# Tuning a nanobody against a Companilactobacillus NAD(P)-binding domain

On its target, an NAD(P)-binding domain-containing protein from *Companilactobacillus*, this nanobody covers a surface of loops and helices where serines and charged residues lie among aliphatic and aromatic side chains. All structures here are modeled, so read every effect on binding as a prediction rather than a measurement.

Target sequence: MENVLIIGATGSIGSIVRKNLLESSDSHLTLFVRDTSKIKDVNIERESVVSGDAAKISDINSAIEDQDIVFVSVTGNLPEIAQNIVTAMDDEAVQRIIFISSMGIYNEVNSDGDSNNISSALIPYRKAADVIEQSDLDSTIIRPSWFDDELDTNYQLTFKGETFVGRNVSRNSVADLATRIINEPTLYENESLGISRA

Starting nanobody: QVQLQESGGGLVQSGGSLRLSCAASRNIDEFFSMGWYRQAPGNQRELVASITLFGYKDYVDSVKGRFTISRDIAENTVYLQMNSLNPEDTAVYYCKGTLYPAEDDPDYWGKGTQVTVSS

Co-folded model of the target and the binder:
Amino acid sequence: MENVLIIGATGSIGSIVRKNLLESSDSHLTLFVRDTSKIKDVNIERESVVSGDAAKISDINSAIEDQDIVFVSVTGNLPEIAQNIVTAMDDEAVQRIIFISSMGIYNEVNSDGDSNNISSALIPYRKAADVIEQSDLDSTIIRPSWFDDELDTNYQLTFKGETFVGRNVSRNSVADLATRIINEPTLYENESLGISRA
Amino acid sequence: QVQLQESGGGLVQSGGSLRLSCAASRNIDEFFSMGWYRQAPGNQRELVASITLFGYKDYVDSVKGRFTISRDIAENTVYLQMNSLNPEDTAVYYCKGTLYPAEDDPDYWGKGTQVTVSS
Repeated sequence: MENVLIIGATGSIGSIVRKNLLESSDSHLTLFVRDTSKIKDVNIERESVVSGDAAKISDINSAIEDQDIVFVSVTGNLPEIAQNIVTAMDDEAVQRIIFISSMGIYNEVNSDGDSNNISSALIPYRKAADVIEQSDLDSTIIRPSWFDDELDTNYQLTFKGETFVGRNVSRNSVADLATRIINEPTLYENESLGISRA
Repeated sequence: QVQLQESGGGLVQSGGSLRLSCAASRNIDEFFSMGWYRQAPGNQRELVASITLFGYKDYVDSVKGRFTISRDIAENTVYLQMNSLNPEDTAVYYCKGTLYPAEDDPDYWGKGTQVTVSS
């Protein structure tokens, strides 16, 4: 039985990961949210809801205590949030993190333009990934391609150092990959995975 | 607060061309995607064209080969070149921008510019 912290539990990826874990495991889920009124249908035998701000280190420390695995899919000041999470995980001796970043953070995407520079839209996602990758944590970075509204789980992976393949992915596919890693935490330790439709 | 402002609409004869511009109050390189939508009277707003920060372009089938989306980072502007216009292209055209792909971030919309194609 694993204790799983979901940071971003009301987001599109985090909500699917929550559902998948309730269906596929006996894990206890801690749902970290800013606004608890947005969480619906809580199973009090399987889930705990914690309100807090990921930008506040004390809120993160409290949420991380006694967790086995931390899953993160959020927006906001990502470098600060990532640093708070790494610091709190070190403080609480929690090793395993899965973090949702973005395609293109390593300039690994072939583009139609001539730019050799990473778009400024990607800078926070790259900085957050760097914070996590430079830590002592056992991390997996997931780099989704562009989300569409399809419901498939047909995907392919690329590794750090490879050219990113594909353009689109379903949210179900990203959540499926995350759920598989959470249920088997030795999968893809210290990897950065691009994910797109196969 | 992000503001998007369209320009370049107007009245044009069938077969004619127009070029729409969308200026943004922040650097367009900060957007994961930008695009053009249109809404004719009595219809829902529909996608016309989009462009991602990687330069990938998508078009609705009815405009493929006639419309071209582009962006110019230096001019901080997204364009829609509309050629071979027909009366069915008559609509209000809206610029849309998405700063982050996550569901929790809002989309940003311009106020729209009218395009009218006469027979």

Numbering runs sequentially along each chain, without an antibody scheme. Each mutant is compared with the parent sequence, the best design so far.

## The CDR3 and CDR1 contacts

Asp105Asn, in CDR3, leaves predicted affinity about the same and is not kept. The aspartate rests against target Thr75, which the neutral asparagine only grazes. Binder Glu103 gains hydrogen bonds to target Ser12 and the Ile13 backbone, perhaps offsetting the looser contact.

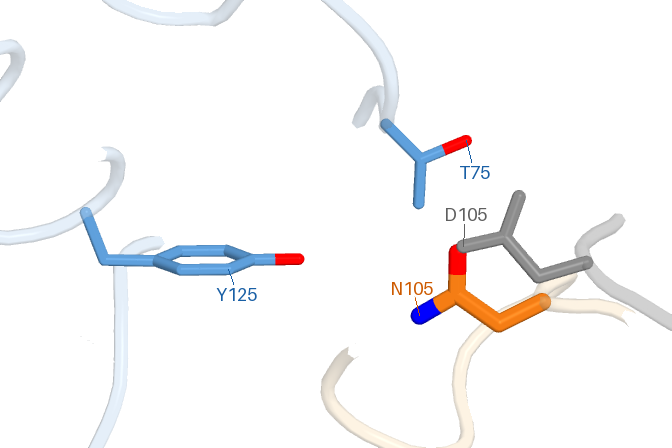
Asp105Asn near Thr75 and Tyr125, with the old side chain gray, the new one orange and target residues blue. In every panel, a dashed line is a polar contact in that particular model; the text follows the consensus of the predictions, so the two can differ.

Asp29Tyr, in CDR1, is strongly disfavored by the calculation. The aspartate's side chain hydrogen-bonds to target Ser119 and the Ser120 backbone, while its own backbone bonds to both serines and Ala121. Tyrosine yields no reliable binding pose, suggesting that a bulky ring cannot replace the compact carboxylate in this network.

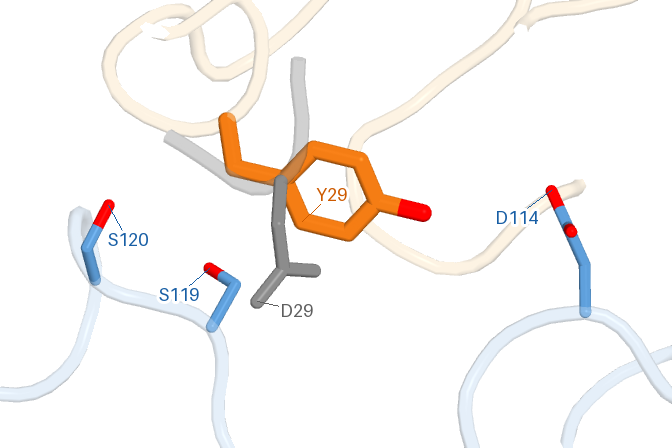
Asp29Tyr beside target Asp114, Ser119 and Ser120.

Ala102Ile comes out about level in the prediction, so alanine stays. This CDR3 residue trades a faint contact with target Thr75 for packing against Phe147. A new hydrophobic contact does not necessarily bring a net gain.

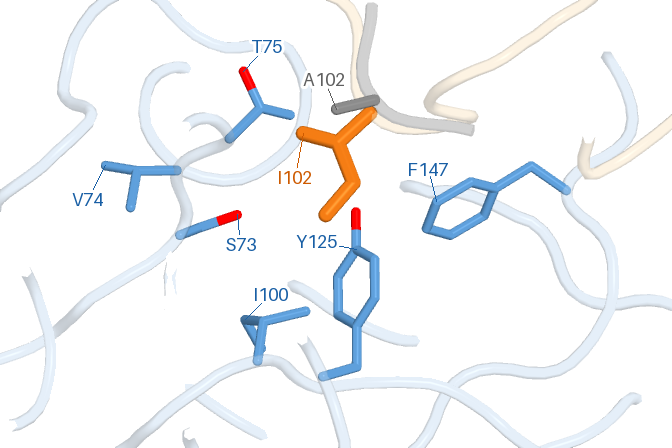
Ala102Ile among target residues including Thr75, Tyr125 and Phe147.

With Asp29Leu, predicted affinity decreases sharply. Leucine branches much as aspartate does, but its side chain cannot accept hydrogen bonds from target Ser119 and Ser120, and the binder's placement becomes uncertain. Taken with the tyrosine result, this points to a need for polarity, beyond size alone.

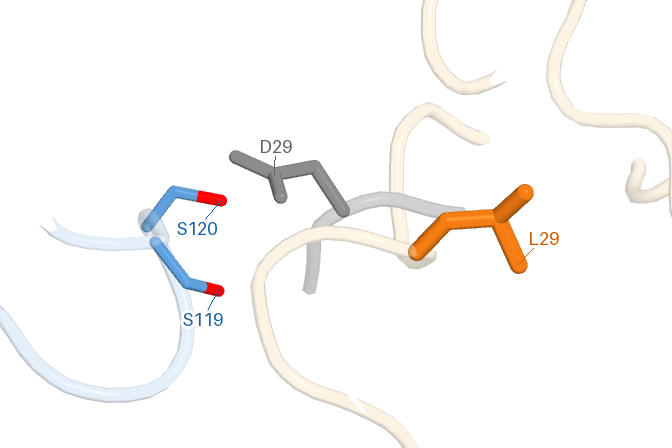
Asp29Leu laid onto the parent's pose, with target Ser119 and Ser120.

## CDR2 and the target loops around Asn110

Tyr56Arg is expected to reduce affinity. The tyrosine hydrogen-bonds to the backbone of target Asn110 and lies against Arg167. Arginine removes the ring and may bring like charges together, though the modeled pose is too uncertain to confirm this.

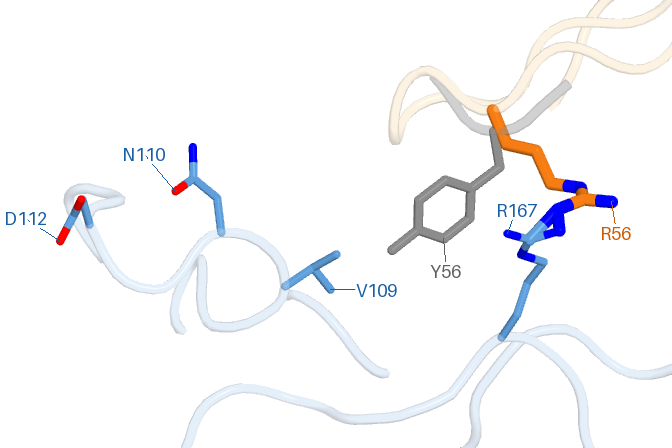
Tyr56Arg with target Val109, Asn110, Asp112 and Arg167.

Tyr56Trp comes out ahead in the prediction and enters the parent sequence. Tryptophan gives up the bond to target Asn110, but stays against Arg167 and also covers Met103, Val109 and Asp112. The broader packing of its indole ring probably outweighs the lost hydrogen bond.

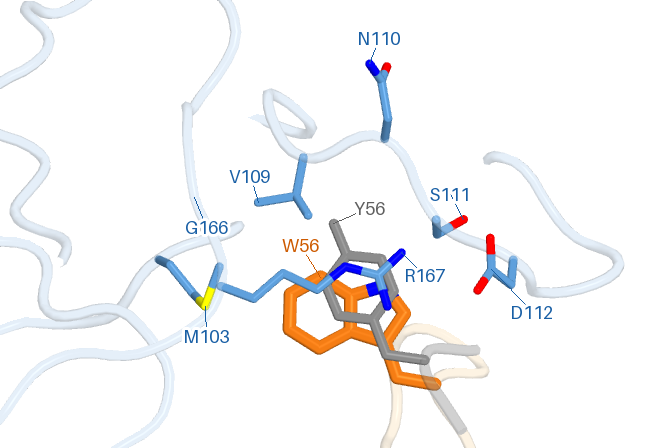
Tyr56Trp among target residues including Met103, Val109, Asp112 and Arg167.

## Around target Ser120, Tyr125 and Trp146

Glu30Asp, in CDR1, is expected to enhance affinity and joins Trp56 in the parent sequence. Glutamate merely brushes target Ser120 and Ala121, whereas aspartate hydrogen-bonds to Ser120 through both side chain and backbone. The charge is unchanged, so the likely benefit is a shorter reach that suits the nearby serine.

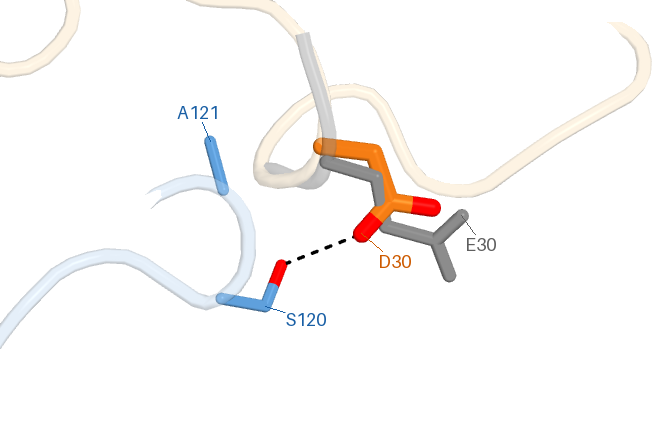
Glu30Asp beside target Ser120 and Ala121.

Pro101Ser, in CDR3, is disfavored by the calculation. Proline lightly touches target Arg171, and serine is just as marginal against Tyr125. Elsewhere, binder Glu103 gains hydrogen bonds, and binder Ser33 takes over from Phe54 in packing against target Trp146. Proline restricts the backbone, so its value may lie in shaping the loop.

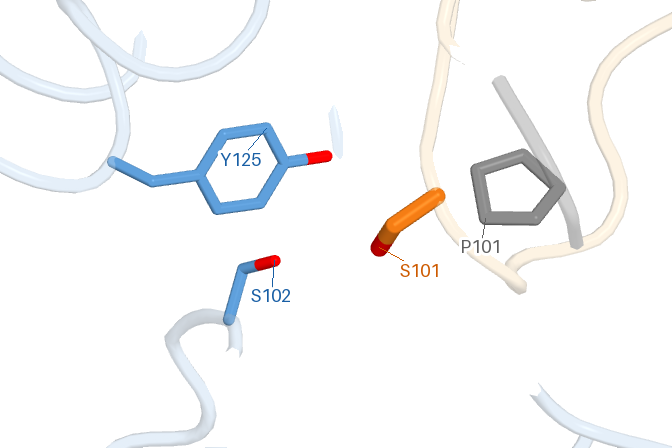
Pro101Ser with target Ser102 and Tyr125.

Thr52Ile, in CDR2, comes out behind in the prediction. Either side chain sits against target Trp146, but in the mutant, binder Leu53 loses its packing with target Ser119, and Ser33 again replaces Phe54 against the target tryptophan. The larger, nonpolar isoleucine may unsettle its CDR2 neighbors.

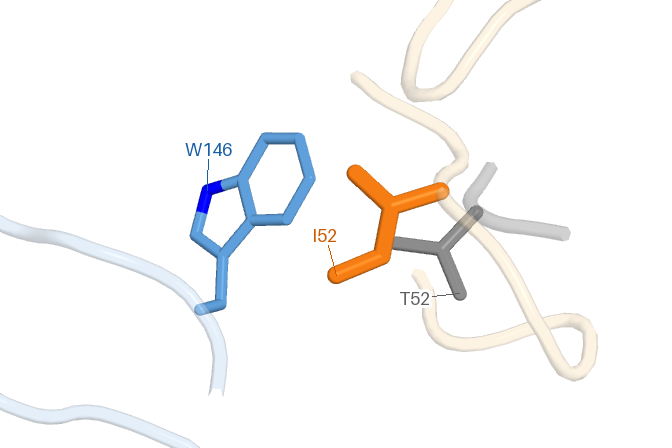
Thr52Ile next to target Trp146.

For Phe31Val, in CDR1, predicted affinity decreases steeply. Both residues only skim target Ala121, so direct contact does not explain the drop. Binder Ser33 and Ala102 gain contacts, but Asp30 loses its backbone hydrogen bond to target Ser120, hinting that the ring supports the conformation of CDR1.

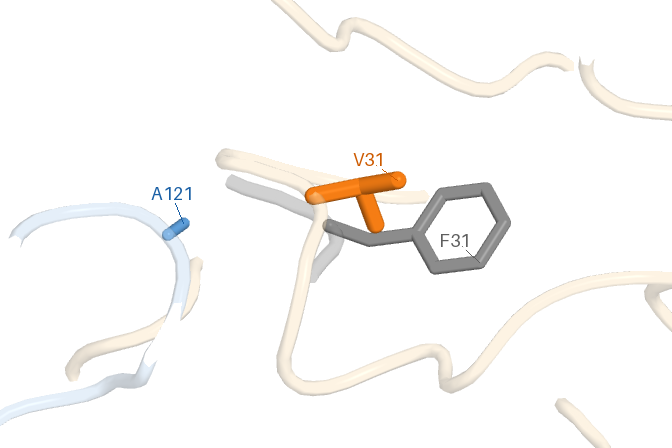
Phe31Val next to target Ala121.

## Along the target from Val109 to Leu122

Trp56Phe comes out far behind in the prediction. The smaller ring still meets target Asp112 and Arg167 but no longer packs against Met103 or Val109. Phenylalanine offers neither tryptophan's reach nor tyrosine's hydroxyl, so aromatic character alone appears insufficient.

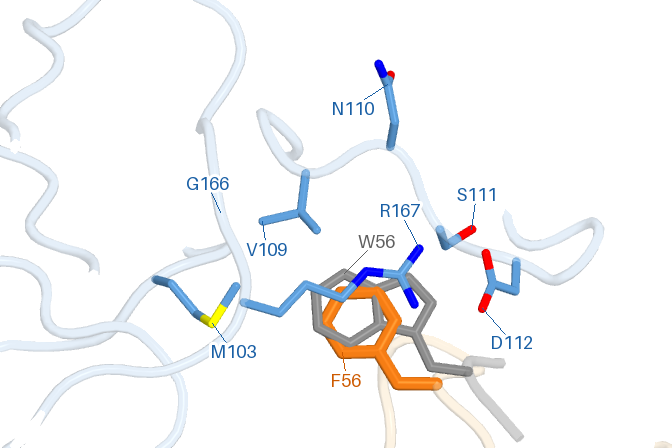
Trp56Phe among target residues including Met103, Val109, Asp112 and Arg167.

Gly55Asp makes little difference to predicted affinity and is not carried forward. Glycine grazes target Asp112 and Gly113, while aspartate finds no lasting partner. Binder Asp58 gains a salt bridge to target Arg167 as binder Phe54 loses its backbone hydrogen bond with Asp112, changes that may cancel.

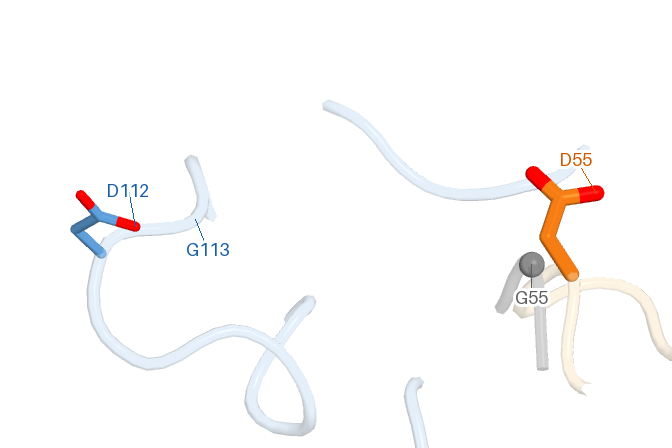
Gly55Asp beside target Asp112 and Gly113.

Asn27Thr is neither favored nor disfavored by the calculation, and asparagine remains. Either small polar residue scarcely reaches target Ser120, consistent with a CDR1 position at the rim of the interface.

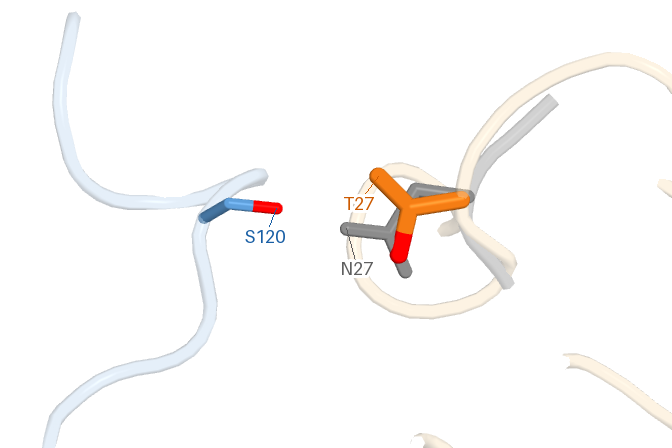
Asn27Thr near target Ser120.

With Leu53Ile, predicted affinity increases, and the parent sequence takes up this CDR2 mutation. Both isomers nestle against target Ser119 and Leu122, so the contacts leave the gain unexplained. Branching closer to the backbone might improve the fit or steady the loop.

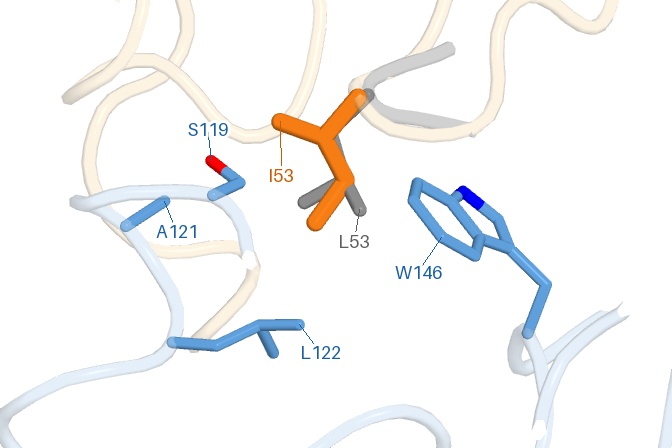
Leu53Ile with target Ser119, Ala121, Leu122 and Trp146.

## CDR3 beside target Thr75 and Tyr125

Asp105Asn, now made alongside Asp30, Ile53 and Trp56, is expected to reduce affinity. Aspartate's faint touch on target Thr75 gives way to no stable contact, and this time binder Glu103 gains no hydrogen bonds. These small differences do not settle the cause, but a mutation that is neutral in one background can evidently be costly in another.

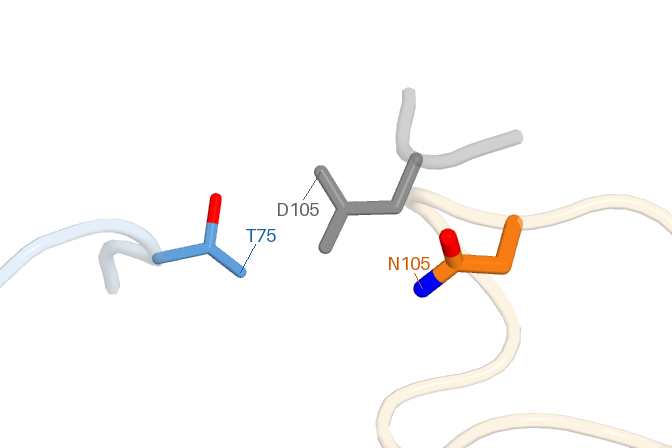
Asp105Asn near target Thr75.

Pro101Ser, made in this same parent sequence, comes out behind in the prediction again. Proline brushes target Tyr125, and serine brushes both Tyr125 and Phe147. New packing by binder Ile53 against target Ala121, and by binder Tyr100 against target Thr75, does not rescue it, which fits a structural role for proline.

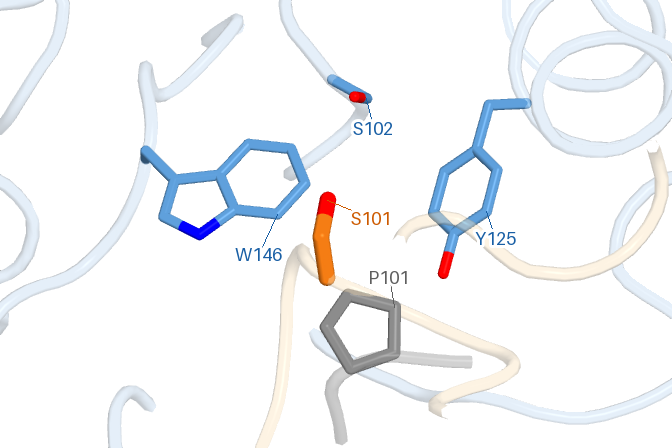
Pro101Ser with target Ser102, Tyr125 and Trp146.

## The hydrophobic patch under CDR2

Phe54Val is expected to reduce affinity greatly. Phenylalanine spans target Met103, Gly104, Val109, Leu122 and Trp146, of which valine retains only Val109. Binder Asp30 also loses its backbone bond to target Ser120. Valine is probably too short to fill the patch, and new contacts from binder Ser33, Trp56 and Tyr100 do not compensate.

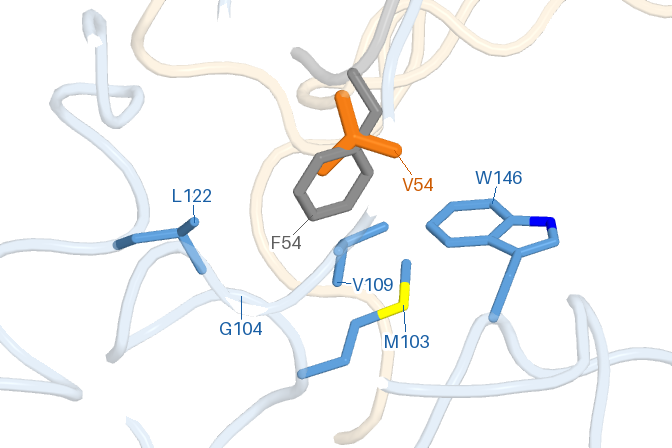
Phe54Val with target Met103, Gly104, Val109, Leu122 and Trp146.

## The whole interface

The best design carries Glu30Asp/Leu53Ile/Tyr56Trp and comes out far ahead of the starting nanobody in the prediction, with a confidently modeled interface.

Final sequence: QVQLQESGGGLVQSGGSLRLSCAASRNIDDFFSMGWYRQAPGNQRELVASITIFGWKDYVDSVKGRFTISRDIAENTVYLQMNSLNPEDTAVYYCKGTLYPAEDDPDYWGKGTQVTVSS

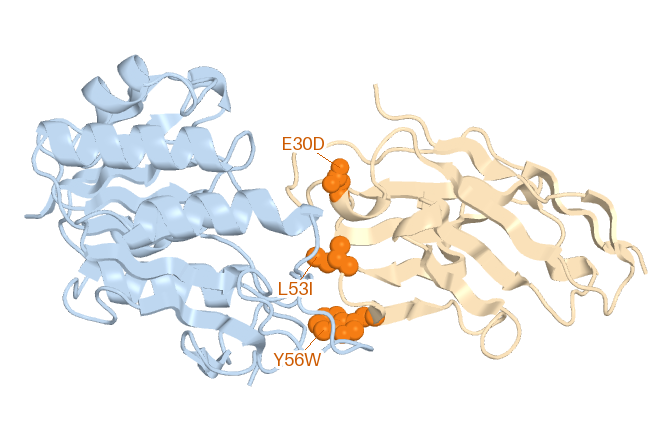
The final complex, with the target pale blue, the binder pale orange and the side chains of Glu30Asp/Leu53Ile/Tyr56Trp as orange spheres.

Facing target Ser119 and Ser120, the predictions favor short hydrogen-bond acceptors, with aspartate at binder positions 29 and 30. Over the hydrophobic patch they favor large rings, Phe54 and Trp56, accompanied by isoleucine at 53 and threonine at 52. Binder Phe32 lies against target Ala121, Leu122, Tyr125 and Trp146, and binder Glu103 hydrogen-bonds to target Ser12 and forms a salt bridge with Arg171, although neither position is tested by mutation.

The calculations also favor keeping the binder's Phe31, Pro101 and, in the final background, Asp105, despite their sparse contacts. They disfavor leucine or tyrosine at 29, isoleucine at 52, a small side chain such as valine at 54, and arginine or phenylalanine at 56.